# An antibody Fv against PRTRC system protein C

The binder covers a mixed surface on PRTRC system protein C from Deinococcus: a proline-rich loop, a helical stretch bearing both positive and negative charges, and nearby strands and loops.

Target sequence: MITITTMPRTFRFKGQDLPDPNPSLTPKEVGKRYAHQFPELLSAEPLPPTVKNGVEVIEFKESFGTKG

Starting Fv: VH: EVQLVQSGAEVKKPGSSVKVSCKASGYTFKIEFVHWVRQAPGQSLEWIGYIFSQIGFADYNQKFKNRATLTVDNPTNTAYMELSSLRSEDTAFYYCVNEEYVDEYWGQGTLVTVSS VL: DIQLTQSPSTLSASVGDRVTITCRASESVRLGFRNYLTWFQQKPGKAPKLLMYAASNLASGVPSRFSGSGSGTEFTLTISSLQPDDFATYYCQQHGGDDESFGQGTKVEVK

The predicted pose of the binder on its target:
Amino acid sequence: MITITTMPRTFRFKGQDLPDPNPSLTPKEVGKRYAHQFPELLSAEPLPPTVKNGVEVIEFKESFGTKG
Amino acid sequence: EVQLVQSGAEVKKPGSSVKVSCKASGYTFKIEFVHWVRQAPGQSLEWIGYIFSQIGFADYNQKFKNRATLTVDNPTNTAYMELSSLRSEDTAFYYCVNEEYVDEYWGQGTLVTVSS
Amino acid sequence: DIQLTQSPSTLSASVGDRVTITCRASESVRLGFRNYLTWFQQKPGKAPKLLMYAASNLASGVPSRFSGSGSGTEFTLTISSLQPDDFATYYCQQHGGDDESFGQGTKVEVK
Repeated sequence: MITITTMPRTFRFKGQDLPDPNPSLTPKEVGKRYAHQFPELLSAEPLPPTVKNGVEVIEFKESFGTKG
Repeated sequence: EVQLVQSGAEVKKPGSSVKVSCKASGYTFKIEFVHWVRQAPGQSLEWIGYIFSQIGFADYNQKFKNRATLTVDNPTNTAYMELSSLRSEDTAFYYCVNEEYVDEYWGQGTLVTVSS
Repeated sequence: DIQLTQSPSTLSASVGDRVTITCRASESVRLGFRNYLTWFQQKPGKAPKLLMYAASNLASGVPSRFSGSGSGTEFTLTISSLQPDDFATYYCQQHGGDDESFGQGTKVEVK
């Protein structure tokens, strides 16, 4: 039996592509994984995913009113 | 092979605390995304929380939020779970689980027994 | 909290049987196009072993006789031809909700 592969995904924040660091993580967990590069991602909410060229694209929303 | 080695079994009194360690062994293994899970004898698994080693960010099951503390010591590649205000229902095997890009490595488990 | 209910709780089977285990979630564990549901195998006295992630992807080293399917709230783990090594307890787990949670387990035992 061959495993059915899940659609690949990629992430975006502030116009930058962020590779999927671990396909088992939720989008929120991915954001936390990248928080060392973008501290805003610790509390960021992922937007609903879209599909482009067979890839699930998840963009992180910049938090309104977040203090640094 | 890569292994997570946990500290030994502990017998504790109610009201005390326990701190379980989880150290990666192996050549270049690094802990990255560590979950802590427990299993009371004969029962299902229960998630305690997770910690991202790079930034020290931890998030907890609401049930444990006021009693559990997860930490990582990156220089020694060791994760820790501390559970305070122990009760008899905290008797369980405690497991650390490291997720490293699609791979999942489990510690051998630490039996914590809480008895009067 | 998302509750996971497995069925059956116990299953008696013989080597060579096709075994099907169901996991039902109280709320969808699908976020976007991906289902955040994991399957584990556990033998007595041992830590659980990852079998599948994202509902249908085999973990490293897992035999191809294991397969997973389902979406949203209903998921199935199938063993196409049960082997002696497959007598164990199987758990589903979700982390699509705020907290992670596990099903109660399905024990597959010799008939």

Every gain, loss or unchanged outcome described here is a computational estimate, as is every structure; nothing is measured. Binder residues are marked VH or VL and numbered sequentially along each chain, not by an antibody scheme. Unmarked residues belong to the target. Each mutant is compared with the parent, the best design up to that point.

## VH Ile55→Thr and VL Leu58→Phe

Do these substitutions raise predicted binding?

Result: They don't; predicted binding is flat, and the parent stays. In CDR-H2, VH Thr55 rests against His36 as the isoleucine does, so a smaller, more polar side chain seems adequate. In CDR-L2, VL Leu58 only grazes Thr3, and phenylalanine finds no lasting contact.

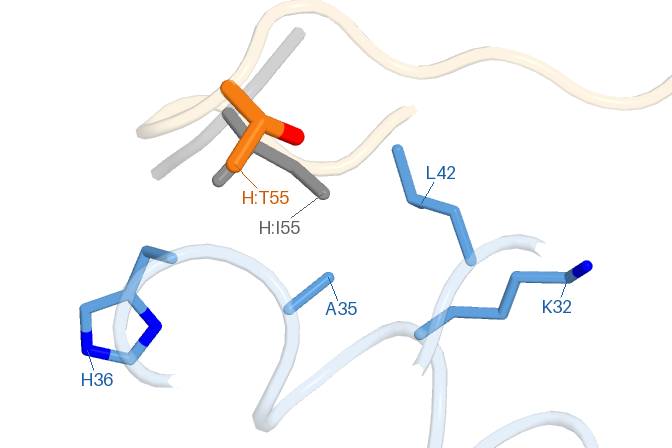
VH Ile55→Thr near Ala35 and His36, with the old side chain gray, the new one orange and target residues blue. These views use one predicted model apiece and draw its polar contacts as dashes; the text follows the consensus of the predictions, so the two can differ.

## VL Tyr36→Asn

Is this mutant predicted to strengthen or weaken binding?

Result: It is predicted to weaken it greatly, and is dropped. VL Tyr36, in CDR-L1, hydrogen-bonds to Arg9 and lies against Leu25, Thr26 and Pro27. With asparagine, the binder cannot be placed reliably on the target. A short amide probably lacks both the reach and the broad face of the ring.

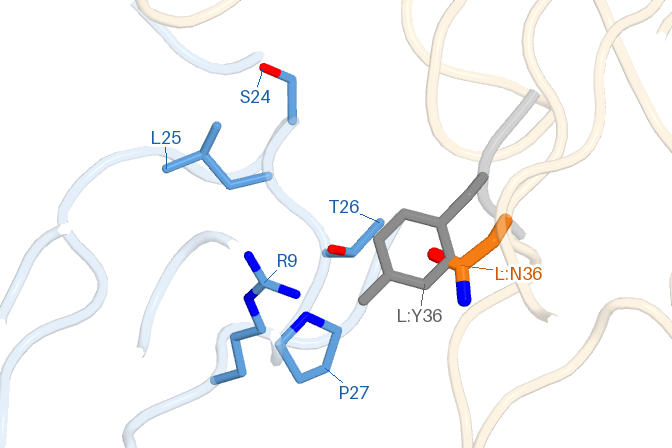
VL Tyr36→Asn with Arg9, Leu25, Thr26 and Pro27.

## VH Glu99→Trp and VL Tyr36→Gln

If these substitutions were made, would binding suffer?

Result: Yes, predicted binding would suffer badly, so the parent stands. The parent's VH Glu99, in CDR-H3, hydrogen-bonds to Ser24, but the mutant has no trustworthy bound arrangement to compare. Losing the VL Tyr36 ring again could be explanation enough, which leaves the tryptophan's effect unknown.

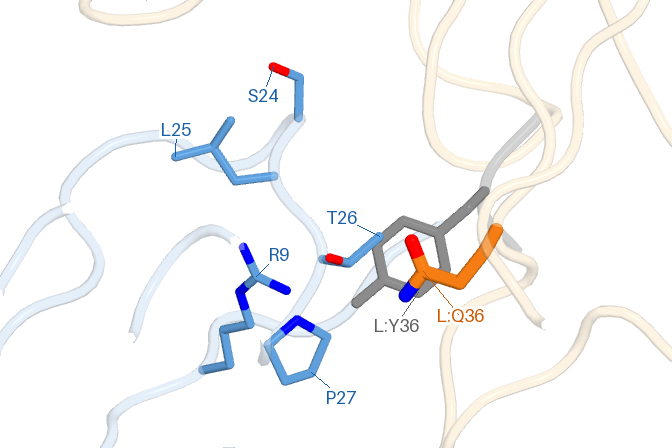
VL Tyr36→Gln with Arg9, Leu25, Thr26 and Pro27.

## VH Glu99→Asp

How does this substitution change binding?

Result: It leaves predicted binding as is, and is not kept. The shorter acid gives up the Ser24 hydrogen bond and just brushes Asn22. Meanwhile VH Tyr50 meets Glu29, and the VH Tyr101 backbone bonds to Asn22. The Ser24 bond appears dispensable, or easily offset.

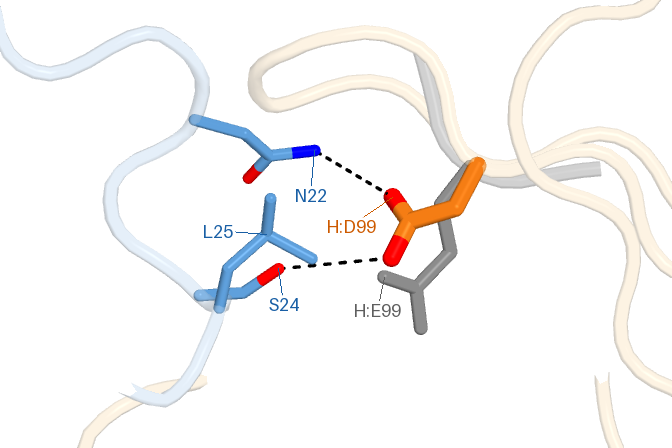
VH Glu99→Asp with Asn22, Ser24 and Leu25.

## VH Phe52→Gly

Does this substitution damage binding?

Result: It doesn't; predicted binding improves, and the mutant becomes the parent. VH Phe52, in CDR-H2, presses on helical Lys32 and Arg33, whereas glycine makes no stable contact. Arg33 now packs against VH Phe33 and VH Tyr50, also hydrogen-bonding to the tyrosine.

Removing the ring may let Arg33 settle among better partners. That apparently outweighs losing the VH Glu32 salt bridge to Arg33, the VH Phe33 contact with Leu25 and the VH Glu99 bond to Ser24.

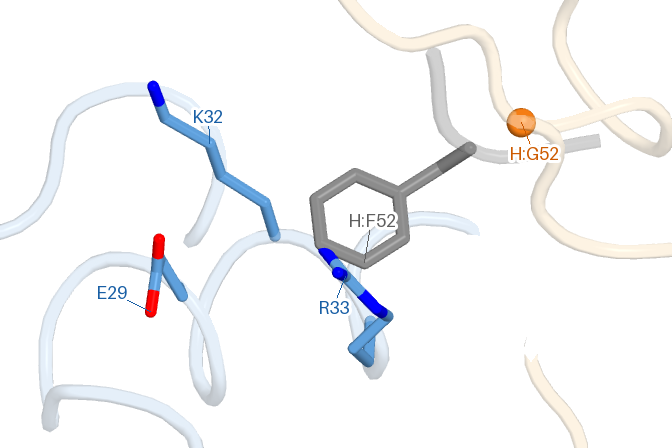
VH Phe52→Gly with Glu29, Lys32 and Arg33.

## VH Tyr101→His and VL Asn57→Gln

Does this pair raise predicted binding?

Result: It doesn't; the prediction is about level, and neither is retained. In CDR-H3, histidine trades the tyrosine's packing on Pro21, Asn22 and Pro23 for a hydrogen bond to the Pro21 backbone, while keeping its own backbone bond to Asn22. In CDR-L2, VL Gln57 touches Thr6 without the asparagine's hydrogen bond. Gains and losses may cancel.

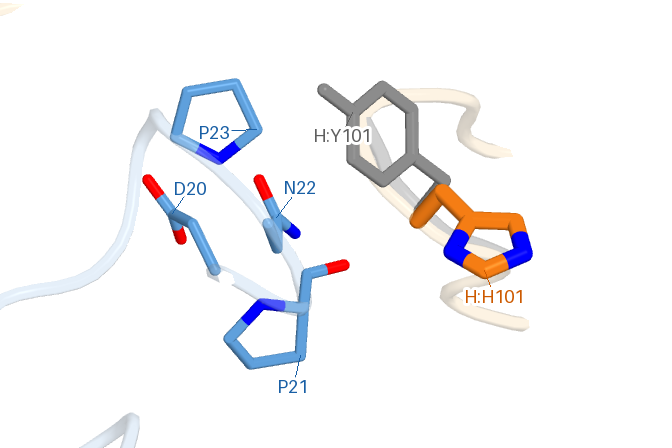
VH Tyr101→His with Pro21, Asn22 and Pro23.

## VH Phe57→Tyr and VL Leu31→Glu

Is this mutant predicted to bind more or less strongly?

Result: It is predicted to bind more strongly, and is the new parent. VH Tyr57, in CDR-H2, preserves the ring's contact with Leu42. In CDR-L1, VL Leu31 sits on Thr26, while glutamate sits on Pro27. A salt bridge between VL Arg34 and Glu56 disappears. These contacts don't explain the gain, and neither substitution can be credited alone.

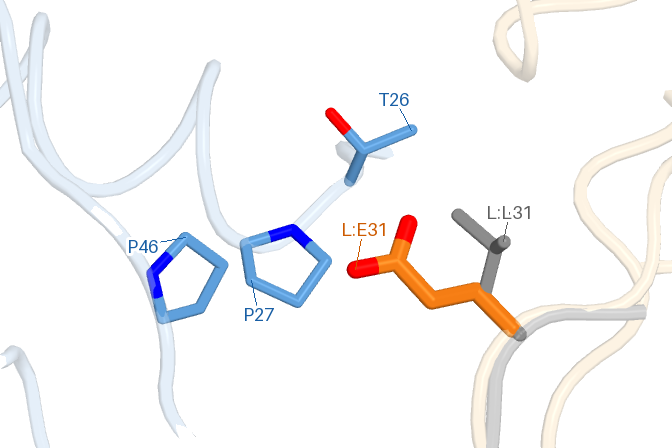
VL Leu31→Glu with Thr26 and Pro27.

## VL Phe33→Leu and VL Asn57→Lys

Would binding suffer with these substitutions?

Result: Yes, it is expected to suffer, and both are discarded. VL Phe33, in CDR-L1, spans Met7, Pro49, Val51 and Glu56, and its backbone bonds to Glu56. Leucine retains only the packing on Glu56. VL Lys57 touches Thr6 but loses the asparagine's hydrogen bonding. Since the earlier glutamine mutant tolerates a similar loss, the uncovered hydrophobic patch is the likelier cause, though it isn't isolated.

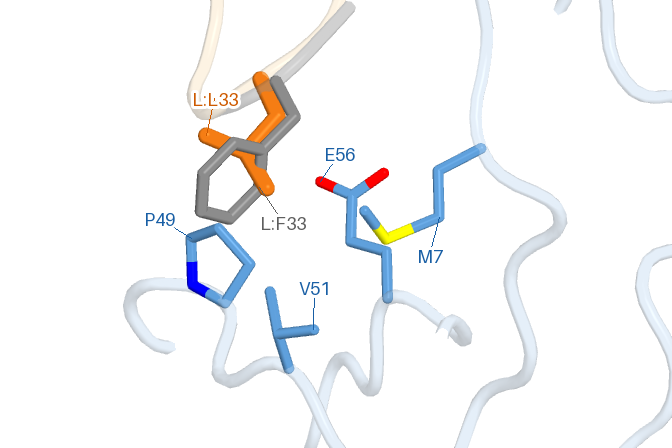
VL Phe33→Leu with Met7, Pro49, Val51 and Glu56.

## VH Gln54→Thr

What does this substitution do to binding?

Result: It leaves computed binding much the same, so the parent is unchanged. Glutamine and threonine both lean on His36 from CDR-H2, suggesting that this contact doesn't need a long side chain.

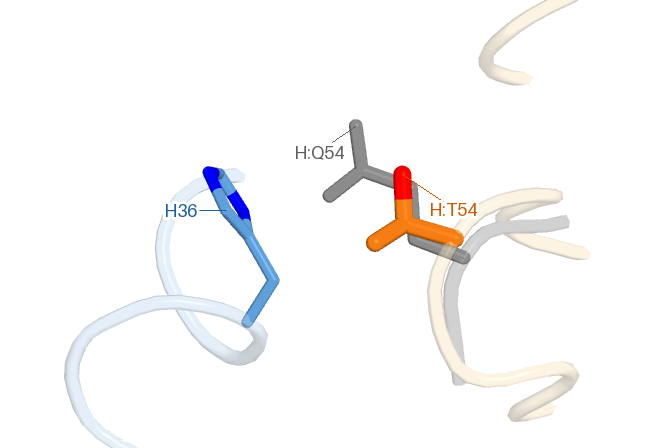
VH Gln54→Thr with His36.

## VL His95→Leu and VL Glu100→Lys

Does this pair harm binding?

Result: It doesn't; modelled binding improves, and both enter the parent. In CDR-L3, VL Glu100 sits close to the similarly negative Glu29, whereas lysine packs against it and forms a salt bridge. VL Leu95 gives up the histidine's hydrogen bond to Glu29 and rests on Ser24.

Turning repulsion into attraction is a plausible reason, although the two effects are not separated. The gain comes despite VH Asp59 now lying near Glu29, and VL Phe33 losing its backbone bond to Glu56.

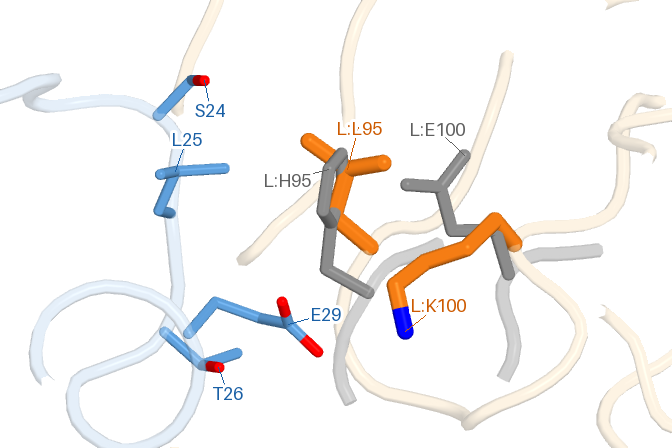
VL His95→Leu and VL Glu100→Lys with Ser24, Thr26 and Glu29.

## VH Gln54→Arg and VL Gly32→Thr

Do these substitutions raise binding?

Result: They don't; predicted binding hardly moves, and neither carries forward. VH Arg54 stays against His36 without the glutamine's hydrogen bond. In CDR-L1, where glycine only skims Pro49, VL Thr32 packs against it and hydrogen-bonds to Glu56. New contacts do not guarantee a better design.

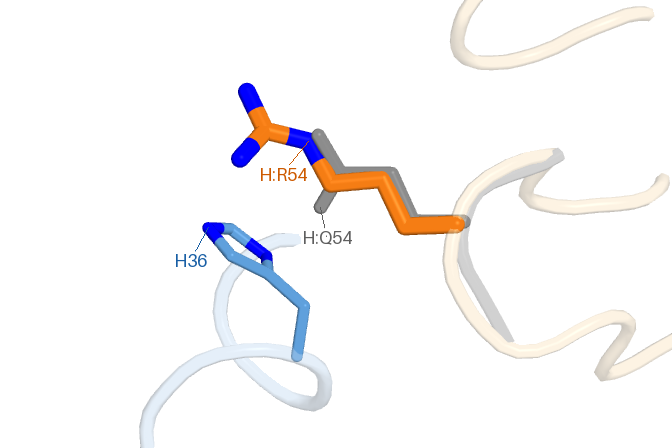
VH Gln54→Arg with His36.

## VH Phe33→Trp and VL Arg34→Trp

Is this mutant predicted to strengthen or weaken binding?

Result: It is predicted to weaken it sharply, and the parent stays. In CDR-H1, VH Trp33 reaches Lys32 as well as Arg33, but VH Tyr50 shifts from Arg33 to Glu29. In CDR-L1, VL Arg34 hydrogen-bonds to the backbone at Met7 and Pro23. Tryptophan packs there but keeps only the Met7 bond. Either disruption could outweigh relieving the like-charge pairing of VL Arg34 with Arg9.

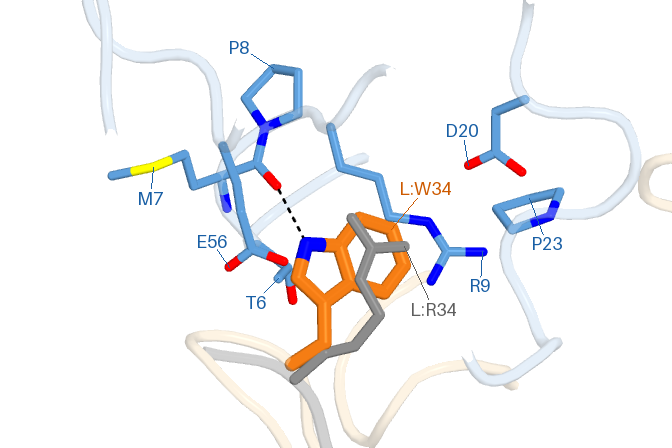
VL Arg34→Trp with Met7, Arg9 and Pro23.

## VH Tyr50→Asn and VL Arg34→Leu

If these substitutions were made, would binding suffer?

Result: Yes, computed binding would fall steeply, so neither is kept. VH Tyr50, in CDR-H2, packs on Arg33 and hydrogen-bonds to it, while asparagine scarcely reaches Arg33 or Glu29. VL Leu34 still touches Thr6 and Arg9, but its side chain cannot bond to the target's backbone. As in the previous mutant, both sites are disturbed, so the blame cannot be divided.

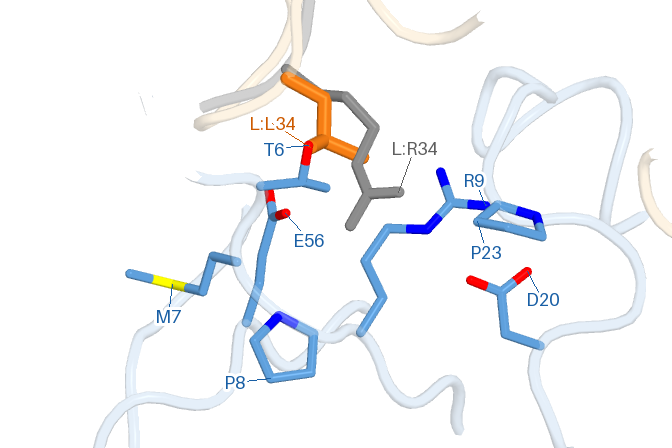
VL Arg34→Leu with Thr6, Met7, Arg9 and Pro23.

## VH Tyr50→Arg and VL Gly96→Asn

How does this pair change binding?

Result: It erodes predicted binding, and is set aside. VH Arg50 packs on Glu29 and bonds to its backbone, but replaces the tyrosine's hold on Arg33 with a nearby positive charge. In CDR-L3, VL Gly96 grazes Thr26, and asparagine has no steady partner. Losing the tyrosine's contacts is the more likely cause, consistent with the VH Asn50 mutant.

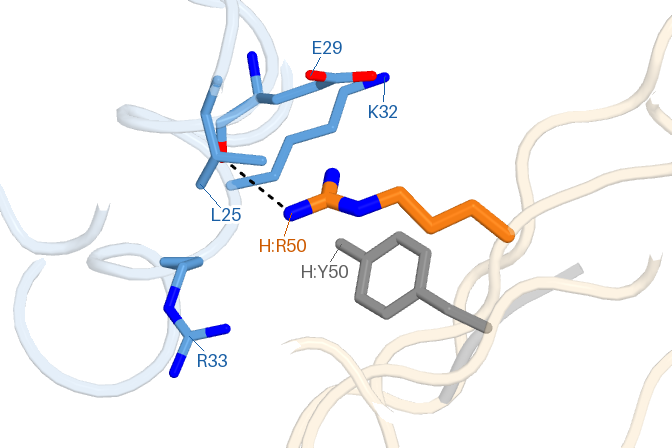
VH Tyr50→Arg with Glu29, Lys32 and Arg33.

## VH Phe33→Pro

Does this substitution damage binding?

Result: It does; predicted binding suffers, and the parent stands. Proline still touches Arg33, and VL Arg34 gains a salt bridge to Glu56, so the contacts alone don't explain the decline. Proline may offer less surface to the arginine or reshape CDR-H1.

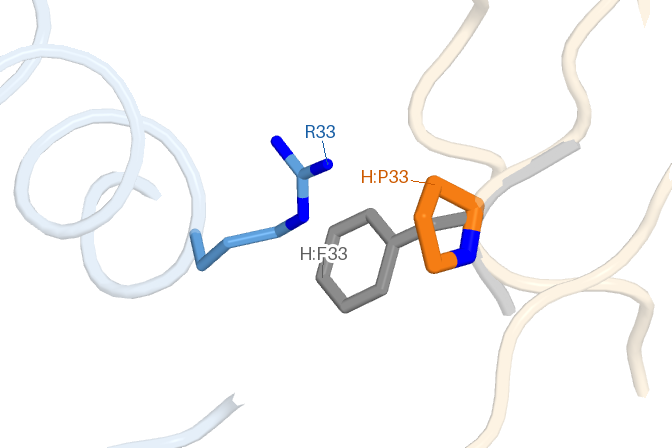
VH Phe33→Pro with Arg33.

## The final design

The best design carries VH Phe52→Gly, VH Phe57→Tyr, VL Leu31→Glu, VL His95→Leu and VL Glu100→Lys. It is predicted to bind far better than the start, with a confidently modelled interface.

Final Fv: VH: EVQLVQSGAEVKKPGSSVKVSCKASGYTFKIEFVHWVRQAPGQSLEWIGYIGSQIGYADYNQKFKNRATLTVDNPTNTAYMELSSLRSEDTAFYYCVNEEYVDEYWGQGTLVTVSS VL: DIQLTQSPSTLSASVGDRVTITCRASESVREGFRNYLTWFQQKPGKAPKLLMYAASNLASGVPSRFSGSGSGTEFTLTISSLQPDDFATYYCQQLGGDDKSFGQGTKVEVK

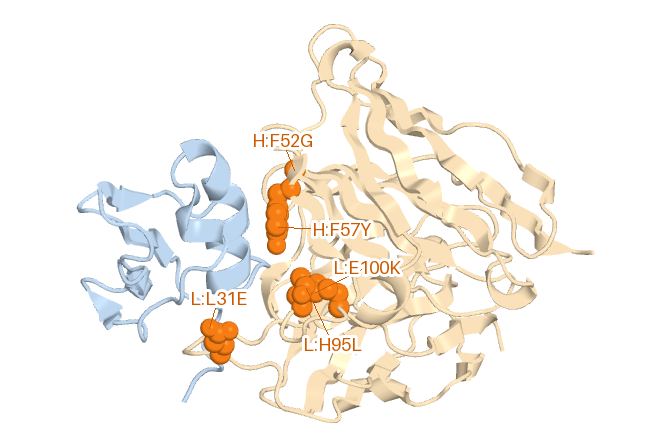
The whole final complex, with the target pale blue, the binder pale orange and side chains that differ from the start as orange spheres.

## What does this target want from a binder?

Along the helical stretch, the predictions favor aromatic partners for Arg33, namely VH Phe33 and VH Tyr50, with glycine leaving room at VH 52. VH Glu99 adds a salt bridge to Arg33 in the final model. Opposite Glu29, they favor lysine at VL 100, tested together with leucine at VL 95. Tyrosine at VH 57 and glutamate at VL 31 are likewise favored only as a pair.

On the loops and strands, the clearest predicted need is VL Tyr36, whose hydroxyl can bond to Arg9 while its ring lies along Ser24 to Thr26. Paired substitutions also support a broad hydrophobic ring at VL 33, over Met7, Pro49 and Val51, and arginine at VL 34 to donate hydrogen bonds to the target's backbone. VH 54 and 55, beside His36, look tolerant.

The predictions argue against amide side chains at VL 36, proline at VH 33 and a bulky ring at VH 52. Less directly, they argue against an acid at VL 100 facing Glu29, a positive charge at VH 50 facing Arg33, and trading the backbone bonds of VL Arg34 for hydrophobic bulk.